Biochemist: The target is a saposin B-type domain-containing protein from Calicophoron daubneyi: MRLLVFLVLISLVAASRLEDEINGRICEYCKSAFDTLYKLVTSHATEEEIDGAIHAECLGTSILQPMCKAALKRAADYIRSHPDETDAATVCKAVDAC

The starting binder is: SEERKEELKKEGVQLFIEVFEEDIREGLMTPEEMEYNVEMAKLLIEYLAEKADIEEVVEQFKELREEDPKAFAKLVYMLLYWIEQKLKAEAAQ

Predicted starting complex, target first:
Amino acid sequence: MRLLVFLVLISLVAASRLEDEINGRICEYCKSAFDTLYKLVTSHATEEEIDGAIHAECLGTSILQPMCKAALKRAADYIRSHPDETDAATVCKAVDAC
Amino acid sequence: SEERKEELKKEGVQLFIEVFEEDIREGLMTPEEMEYNVEMAKLLIEYLAEKADIEEVVEQFKELREEDPKAFAKLVYMLLYWIEQKLKAEAAQ
Repeated sequence: MRLLVFLVLISLVAASRLEDEINGRICEYCKSAFDTLYKLVTSHATEEEIDGAIHAECLGTSILQPMCKAALKRAADYIRSHPDETDAATVCKAVDAC
Repeated sequence: SEERKEELKKEGVQLFIEVFEEDIREGLMTPEEMEYNVEMAKLLIEYLAEKADIEEVVEQFKELREEDPKAFAKLVYMLLYWIEQKLKAEAAQ
């Protein structure tokens, strides 16, 4: 029953409370970055400029940086295809950051 | 044996390094960020080796990675976030 022992360890360490905390932080990063991303995307900034802004917005804990960057890349892509949507919470929910 | 345990710990850390290397290729992590994440992975693996049979832990990690690589990567970052929070709480005391 190797899987059972491993699942017990995961339950003790990474339970739904931790996942909810991580998800909340990613959501806040997305909302916090929205105005910057929206301005860059709608002013036709280069991909390099957008990636640099994403890196800067995701400075914080290095553990969450891959998740943060992935979420903000999705948000930038969503803004590019939906430039009429100016509400941060709506965009961040649409890309599963919130 | 102690030699076998050390080999298994290195193997466990290597599984995490492979996740980090993929994220570097995808533009989601820099080499500098990876250095910190590797140190956190070493601390986590040492902790797991103290709390459980490291051979079972490594085998379970390999099985999950094979069955669902995205789920394994998510587990990696959840565990690293947990060990980081644990260490921060200990430092605050």

Structural biologist: Every structure and binding outcome here is computed rather than measured.

Biochemist: The first design replaces two binder residues, D23S/L28H. Asp23 only grazes target Pro66, while Leu28, in a loop, rests against target Pro66, Lys69, Ala70 and Lys73. Is predicted binding increased, decreased or unchanged?

Structural biologist: Greatly decreased, with no reliable bound arrangement. Leucine probably suits that patch of proline, alanine and lysine carbon chains better than histidine, though either replacement could be responsible.

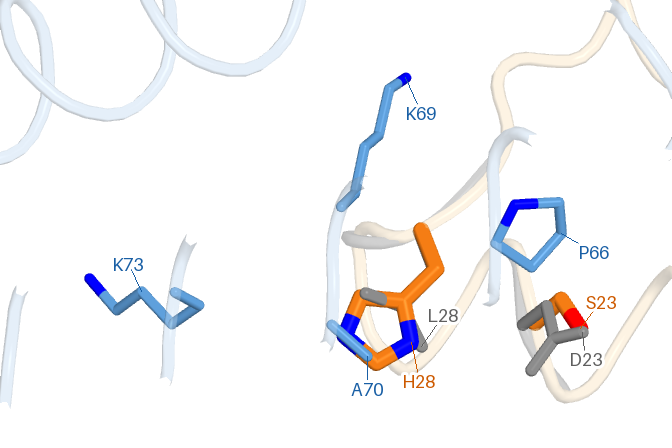
D23S/L28H near target Pro66, Lys69, Ala70 and Lys73, with old side chains gray, new ones orange and target residues blue. In every panel, a dashed line is a polar contact in that particular model; the text goes by what most predictions agree on, which may be fewer bonds.

Biochemist: Would E33R/K74Y improve the binder? Glu33 hydrogen-bonds to target Gln65 and forms a salt bridge with target Lys69; Lys74 forms one with target Glu19.

Structural biologist: Probably not; it looks far worse, and the model cannot place it confidently. Both salt-bridging charges are gone, and Arg33 may repel the target's Lys69.

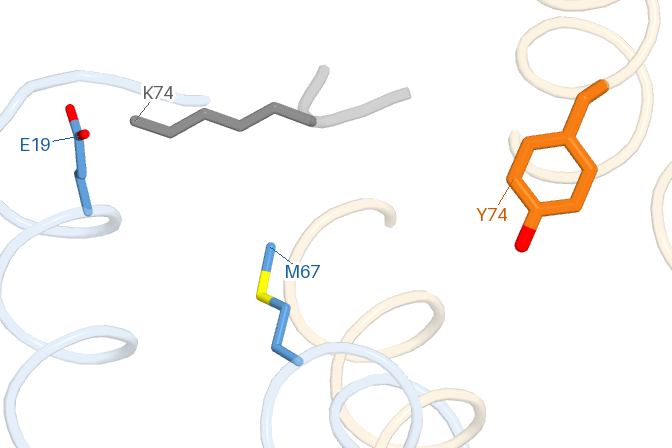
K74Y, overlaid on the parent's pose, with target Glu19 and Met67.

Biochemist: Binder Leu80 and Glu84, in the fourth helix, both touch target Ile63. True or false: L80A/E84K weakens predicted binding.

Structural biologist: True, severely. No dependable complex emerges. Alanine would cover less of that isoleucine, and lysine reverses a charge beside it; either could matter.

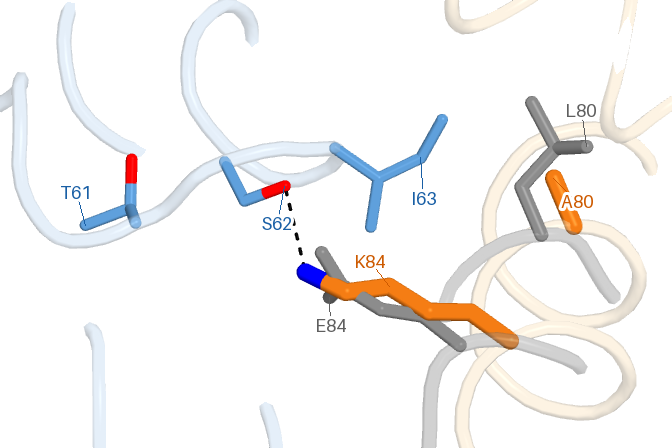
L80A/E84K with target Thr61, Ser62 and Ile63.

Biochemist: Does L28E/E33W reduce the modelled hold? It replaces the leucine on the target's Pro66 patch and the glutamate paired with its Lys69.

Structural biologist: Yes, sharply. Glu28 hardly reaches target Lys69. Trp33 lies against target Gln65 and Pro66 and hydrogen-bonds to the Ser62 backbone, while binder Met29 picks up target Pro66 and Lys69. Apparently that cannot make up for the lost leucine packing and salt bridge.

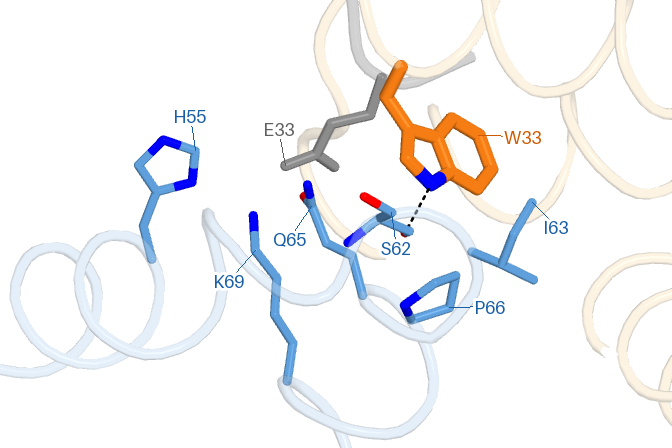
E33W with target His55, Ser62, Ile63, Gln65, Pro66 and Lys69.

Biochemist: Is L28Y/E84R a predicted gain in affinity? The old residues touch the target's Pro66 patch and Ile63, respectively.

Structural biologist: No, expected affinity falls steeply, and the binding mode is uncertain. This is another positive charge at 84 in a poor design, but tyrosine's bulk at 28 could equally be the cause.

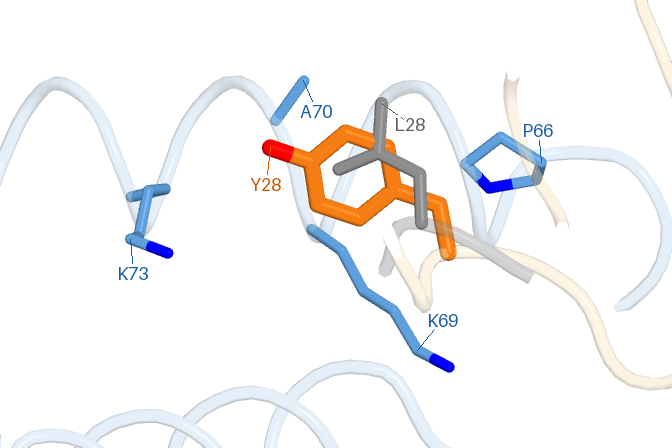
L28Y with target Pro66, Lys69, Ala70 and Lys73.

Biochemist: How would you classify L28W/E56R? Besides that leucine, it replaces Glu56 in the third helix, which just brushes target Arg2 and Val5.

Structural biologist: Predicted binding decreases. Trp28 reaches the same target residues as leucine, Arg56 finds no lasting partner, and the binder shifts position. The larger ring may force that shift, so keeping the same neighbors need not mean fitting as well.

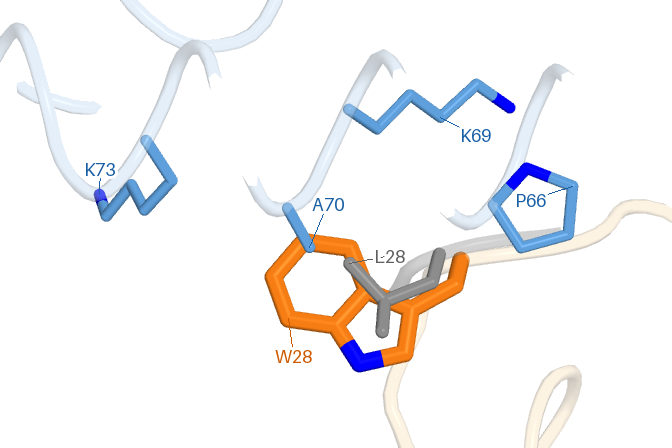
L28W with target Pro66, Lys69, Ala70 and Lys73.

Biochemist: Would F61E/M78H make a better binder? Phe61 has no consistent target contact, and Met78 lies against target Glu19.

Structural biologist: Probably not; it looks unchanged, so we keep the parent sequence. Glu61 makes no steady contact either, and His78 touches target Glu19 and Ile22. Binder Trp82 gains target Leu18, but binder Lys74 loses its packing on Glu19, so the changes may cancel.

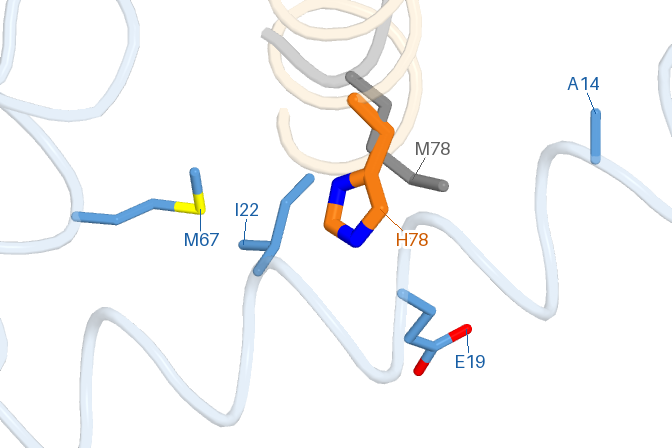
M78H with target Ala14, Glu19, Ile22 and Met67.

Biochemist: True or false: L28N/E33D, which alters the binder's contacts with the target's Pro66 patch, Gln65 and Lys69, gives a weaker predicted binder.

Structural biologist: True. Asn28 keeps target Pro66 and hydrogen-bonds to Lys73, but no longer packs against the rest of the patch. Asp33 keeps the bond to target Gln65 but loses the salt bridge, presumably being too short. Binder Met40 also leaves target Ile63, and new contacts elsewhere seem not to compensate.

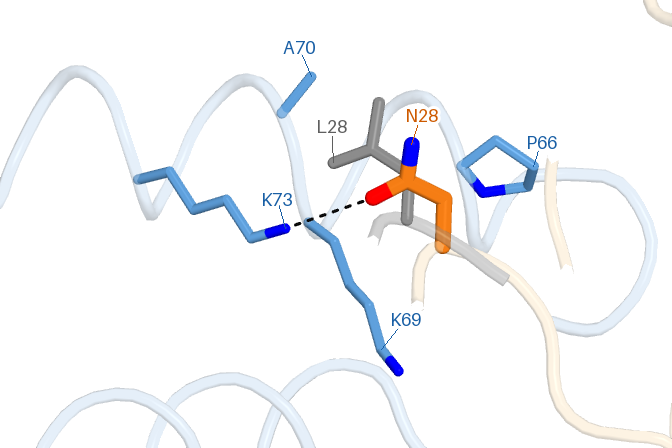
L28N with target Pro66, Lys69, Ala70 and Lys73.

Biochemist: Does A52L/Q60W loosen the computed hold? Ala52, in a loop, has no regular partner; Gln60 touches target Leu3.

Structural biologist: No, it is about the same, and the parent sequence stays. Leu52 meets target Val8, Trp60 meets target Phe6 and Leu9, and nearby binder residues also reach this greasy N-terminal stretch. The contacts don't explain why that brings no benefit.

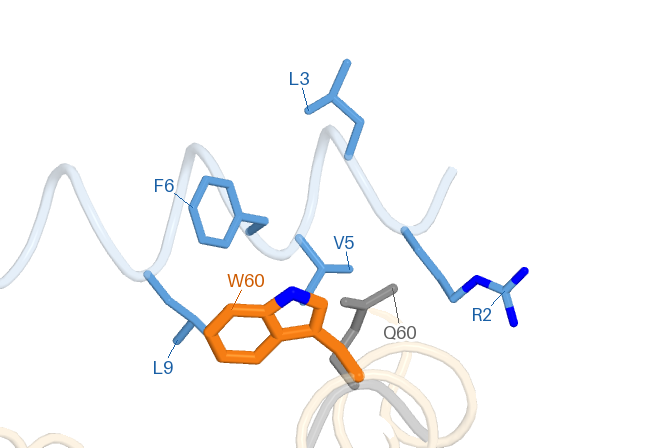
Q60W with target Arg2, Leu3, Val5, Phe6 and Leu9.

Biochemist: Is K74F/W82Y expected to gain affinity? Lys74 has its salt bridge to target Glu19, and Trp82 skims target Val13 and Leu18.

Structural biologist: Yes, predicted affinity improves, and this becomes the parent sequence. Phe74 lies against target Glu19 and Met67, and both Tyr82 and binder Met78 settle against target Leu18. Better nonpolar packing seems to outweigh losing the salt bridge and binder Tyr81's hydrogen bond to target Arg25, though I can't divide the credit. It also suggests that the earlier E33R/K74Y suffered from something other than losing Lys74's charge.

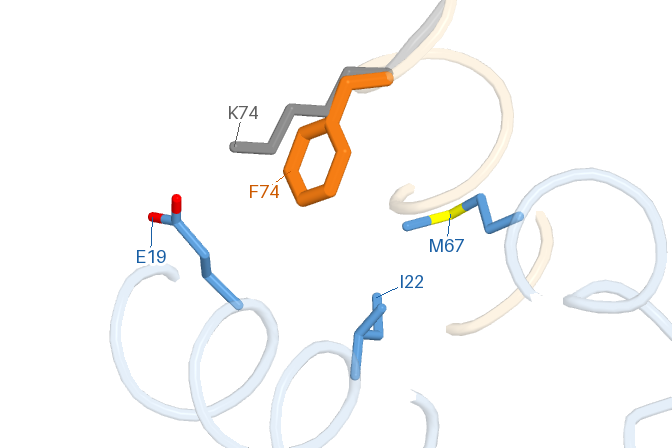
K74F with target Glu19, Ile22 and Met67.

Biochemist: In this parent, Tyr82 covers target Leu18, while Glu84 touches target Ile63 and hydrogen-bonds to Ser62. Is predicted binding increased, decreased or unchanged by Y82V/E84K?

Structural biologist: Greatly decreased, without a trustworthy complex. Valine may be too short to reach the leucine, and lysine cannot accept a hydrogen bond as glutamate does.

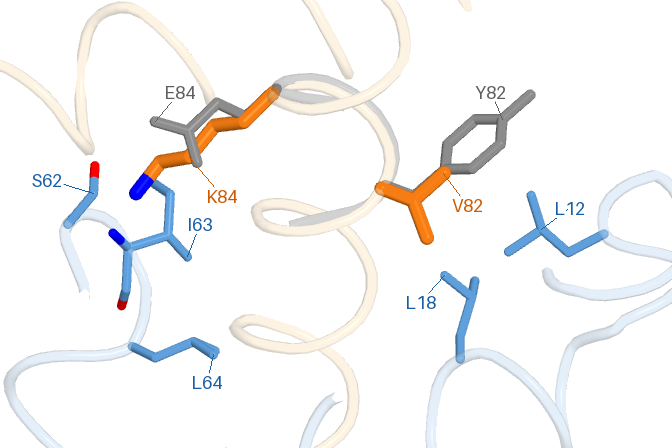
Y82V/E84K, overlaid on the parent's pose, with target Leu12, Leu18, Ser62, Ile63 and Leu64.

Biochemist: Would D23W/L28K help? Asp23 is still at the edge of target Pro66, with Leu28 covering the patch.

Structural biologist: Probably not; it looks much worse and has no convincing docked position. Lys28 would face the target's Lys69 and Lys73, and Trp23 may crowd the site.

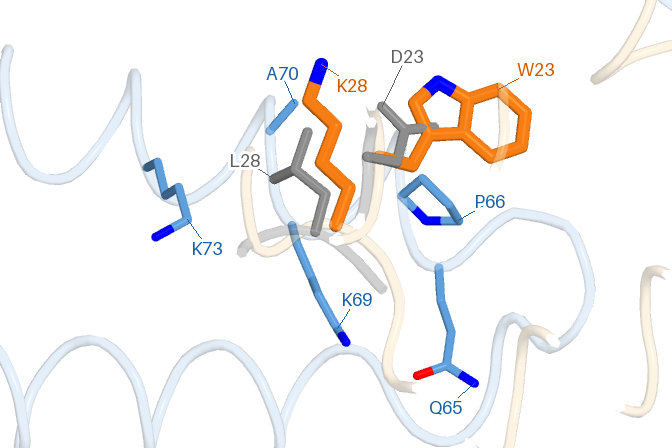
D23W/L28K, overlaid on the parent's pose, with target Gln65, Pro66, Lys69, Ala70 and Lys73.

Biochemist: Binder Tyr36, in the second helix, and Leu80 both press on target Ile63. True or false: Y36I/L80D weakens modelled binding.

Structural biologist: True, drastically, and the placement becomes unreliable. Shrinking one side chain and charging the other probably spoils the nonpolar pocket around that isoleucine.

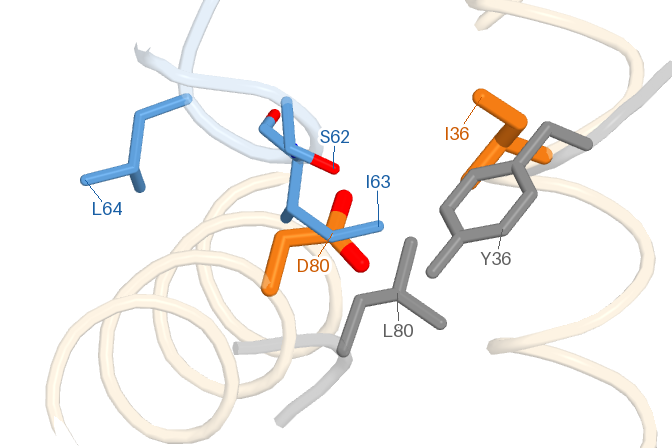
Y36I/L80D, overlaid on the parent's pose, with target Ser62, Ile63 and Leu64.

Biochemist: Does D23L/Y82M reduce the predicted hold? Asp23 scarcely meets target Pro66, and Tyr82 sits on target Leu18.

Structural biologist: Yes, the hold is reduced. Leu23 now packs against target Pro66 and Met82 keeps Leu18, but binder Met78 loses target Ile22. Other contacts appear, so the cause is unclear; a ring at 82 may support the packing better than a flexible chain.

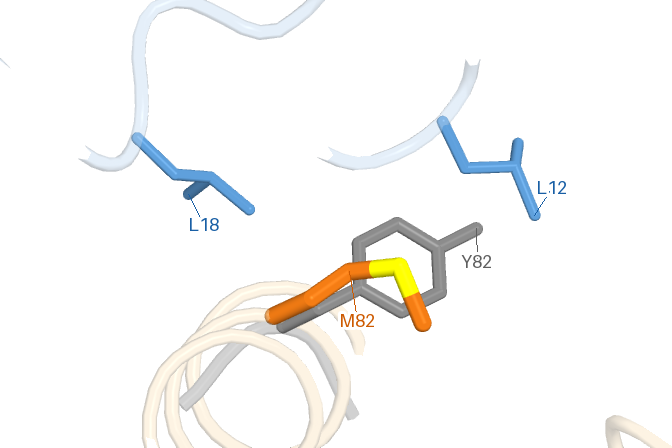
Y82M with target Leu12 and Leu18.

Biochemist: Does L64F/F74W raise expected affinity? Binder Leu64 has no stable target contact, and Phe74 touches target Glu19 and Met67.

Structural biologist: No, it is essentially unchanged, so neither replacement is kept. Phe64 finds no steady partner, while Trp74 keeps both contacts and adds target Ile22. Binder Tyr81 regains its bond to target Arg25. Phenylalanine may already supply the useful packing at 74.

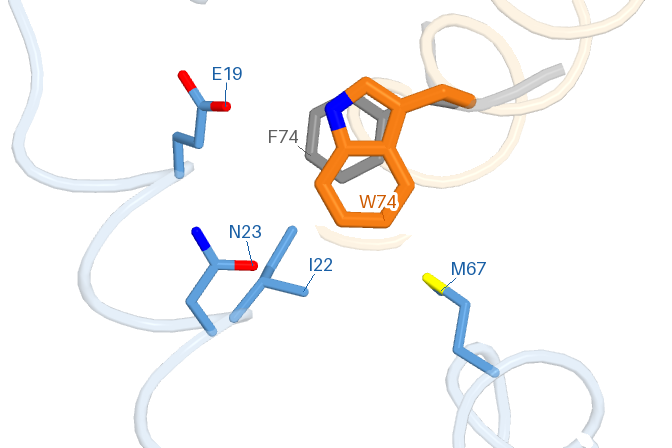
F74W with target Glu19, Ile22, Asn23 and Met67.

Biochemist: How would you classify N37H/L75W? Asn37, in the second helix, only brushes target Ile63; Leu75, in the fourth, has no persistent target contact.

Structural biologist: Predicted binding increases, making this the parent sequence. His37 packs against target Ile63 and hydrogen-bonds to its backbone, and Trp75 reaches target Phe6 and Leu7. Binder Tyr81 also adds packing on target Ile63 and Arg25. Both larger side chains plausibly fill unused space, but neither is tested alone.

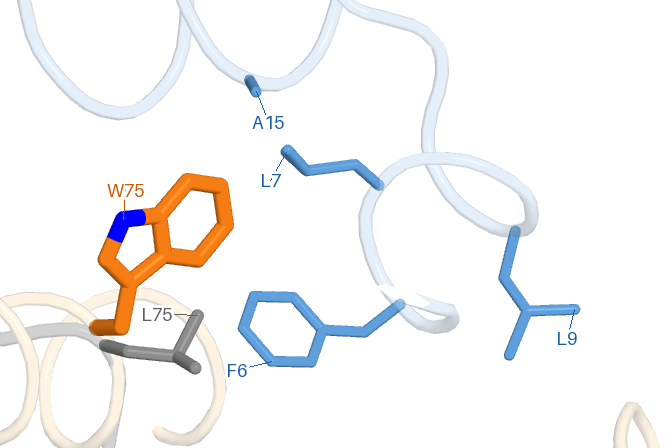
L75W with target Phe6, Leu7, Leu9 and Ala15.

Biochemist: Would L28Q/E33D improve on that? Leu28 still covers the target's Pro66 patch; Glu33 now hydrogen-bonds to target His55, touches Gln65 and pairs with Lys69.

Structural biologist: Probably not; it looks far worse. Gln28 keeps most of the patch and bonds to the target's Ala70 backbone, but loses Lys73. Asp33 only grazes target Gln65, with neither hydrogen bond nor salt bridge. Again, aspartate seems too short.

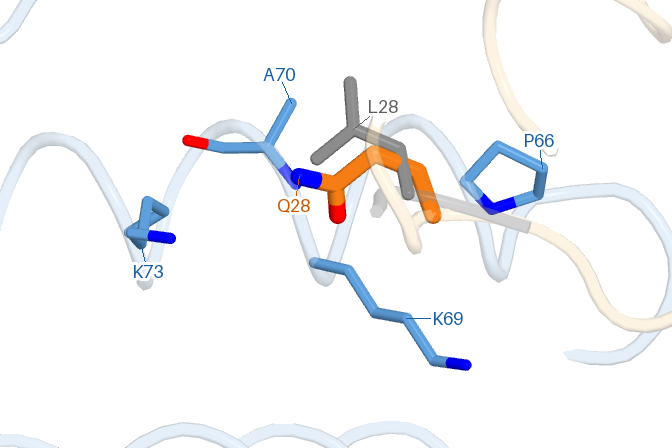
L28Q with target Pro66, Lys69, Ala70 and Lys73.

Biochemist: Which design is best overall?

Structural biologist: The one carrying N37H/K74F/L75W/W82Y, predicted to bind far better than the start, with a confidently modelled interface: SEERKEELKKEGVQLFIEVFEEDIREGLMTPEEMEYHVEMAKLLIEYLAEKADIEEVVEQFKELREEDPKAFAFWVYMLLYYIEQKLKAEAAQ

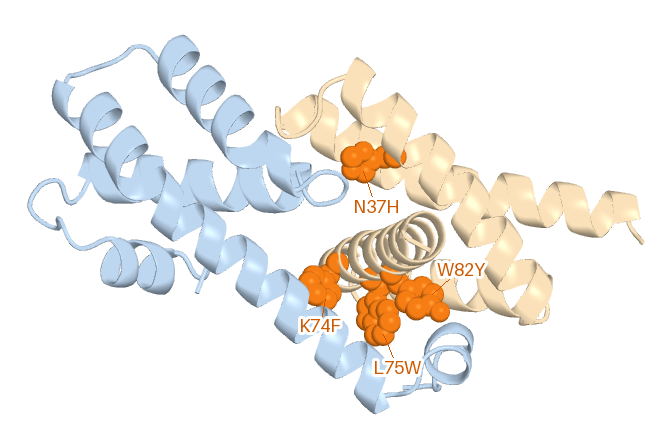
The final complex, with the target pale blue, the binder pale orange and the side chains that differ from the start as orange spheres.

Biochemist: What does this target want from a binder?

Structural biologist: The predictions favor nonpolar packing with a few well-placed polar contacts. Target Ile63 is enclosed by binder Tyr36, His37, Met40, Leu80, Tyr81 and Glu84, with histidine and glutamate also hydrogen-bonding to that target loop. The target's Pro66 patch suits leucine at 28, and its Lys69 suits glutamate's charge and reach at 33. Along the fourth helix, aromatic residues are favored: Phe74 against target Glu19 and Met67, Trp75 against Phe6 and Leu7, and Tyr82 against Leu18. Binder Tyr81, never replaced, spans target Leu18, Glu21, Ile22, Arg25 and Leu64.

The predictions argue against polar or bulky residues at 28, shortening or otherwise replacing Glu33, small or charged residues at 80, positive charge at 84, and losing the ring at 82. Replacements always come in pairs here, so each preference is an inference, and extra contacts alone do not ensure better predicted binding.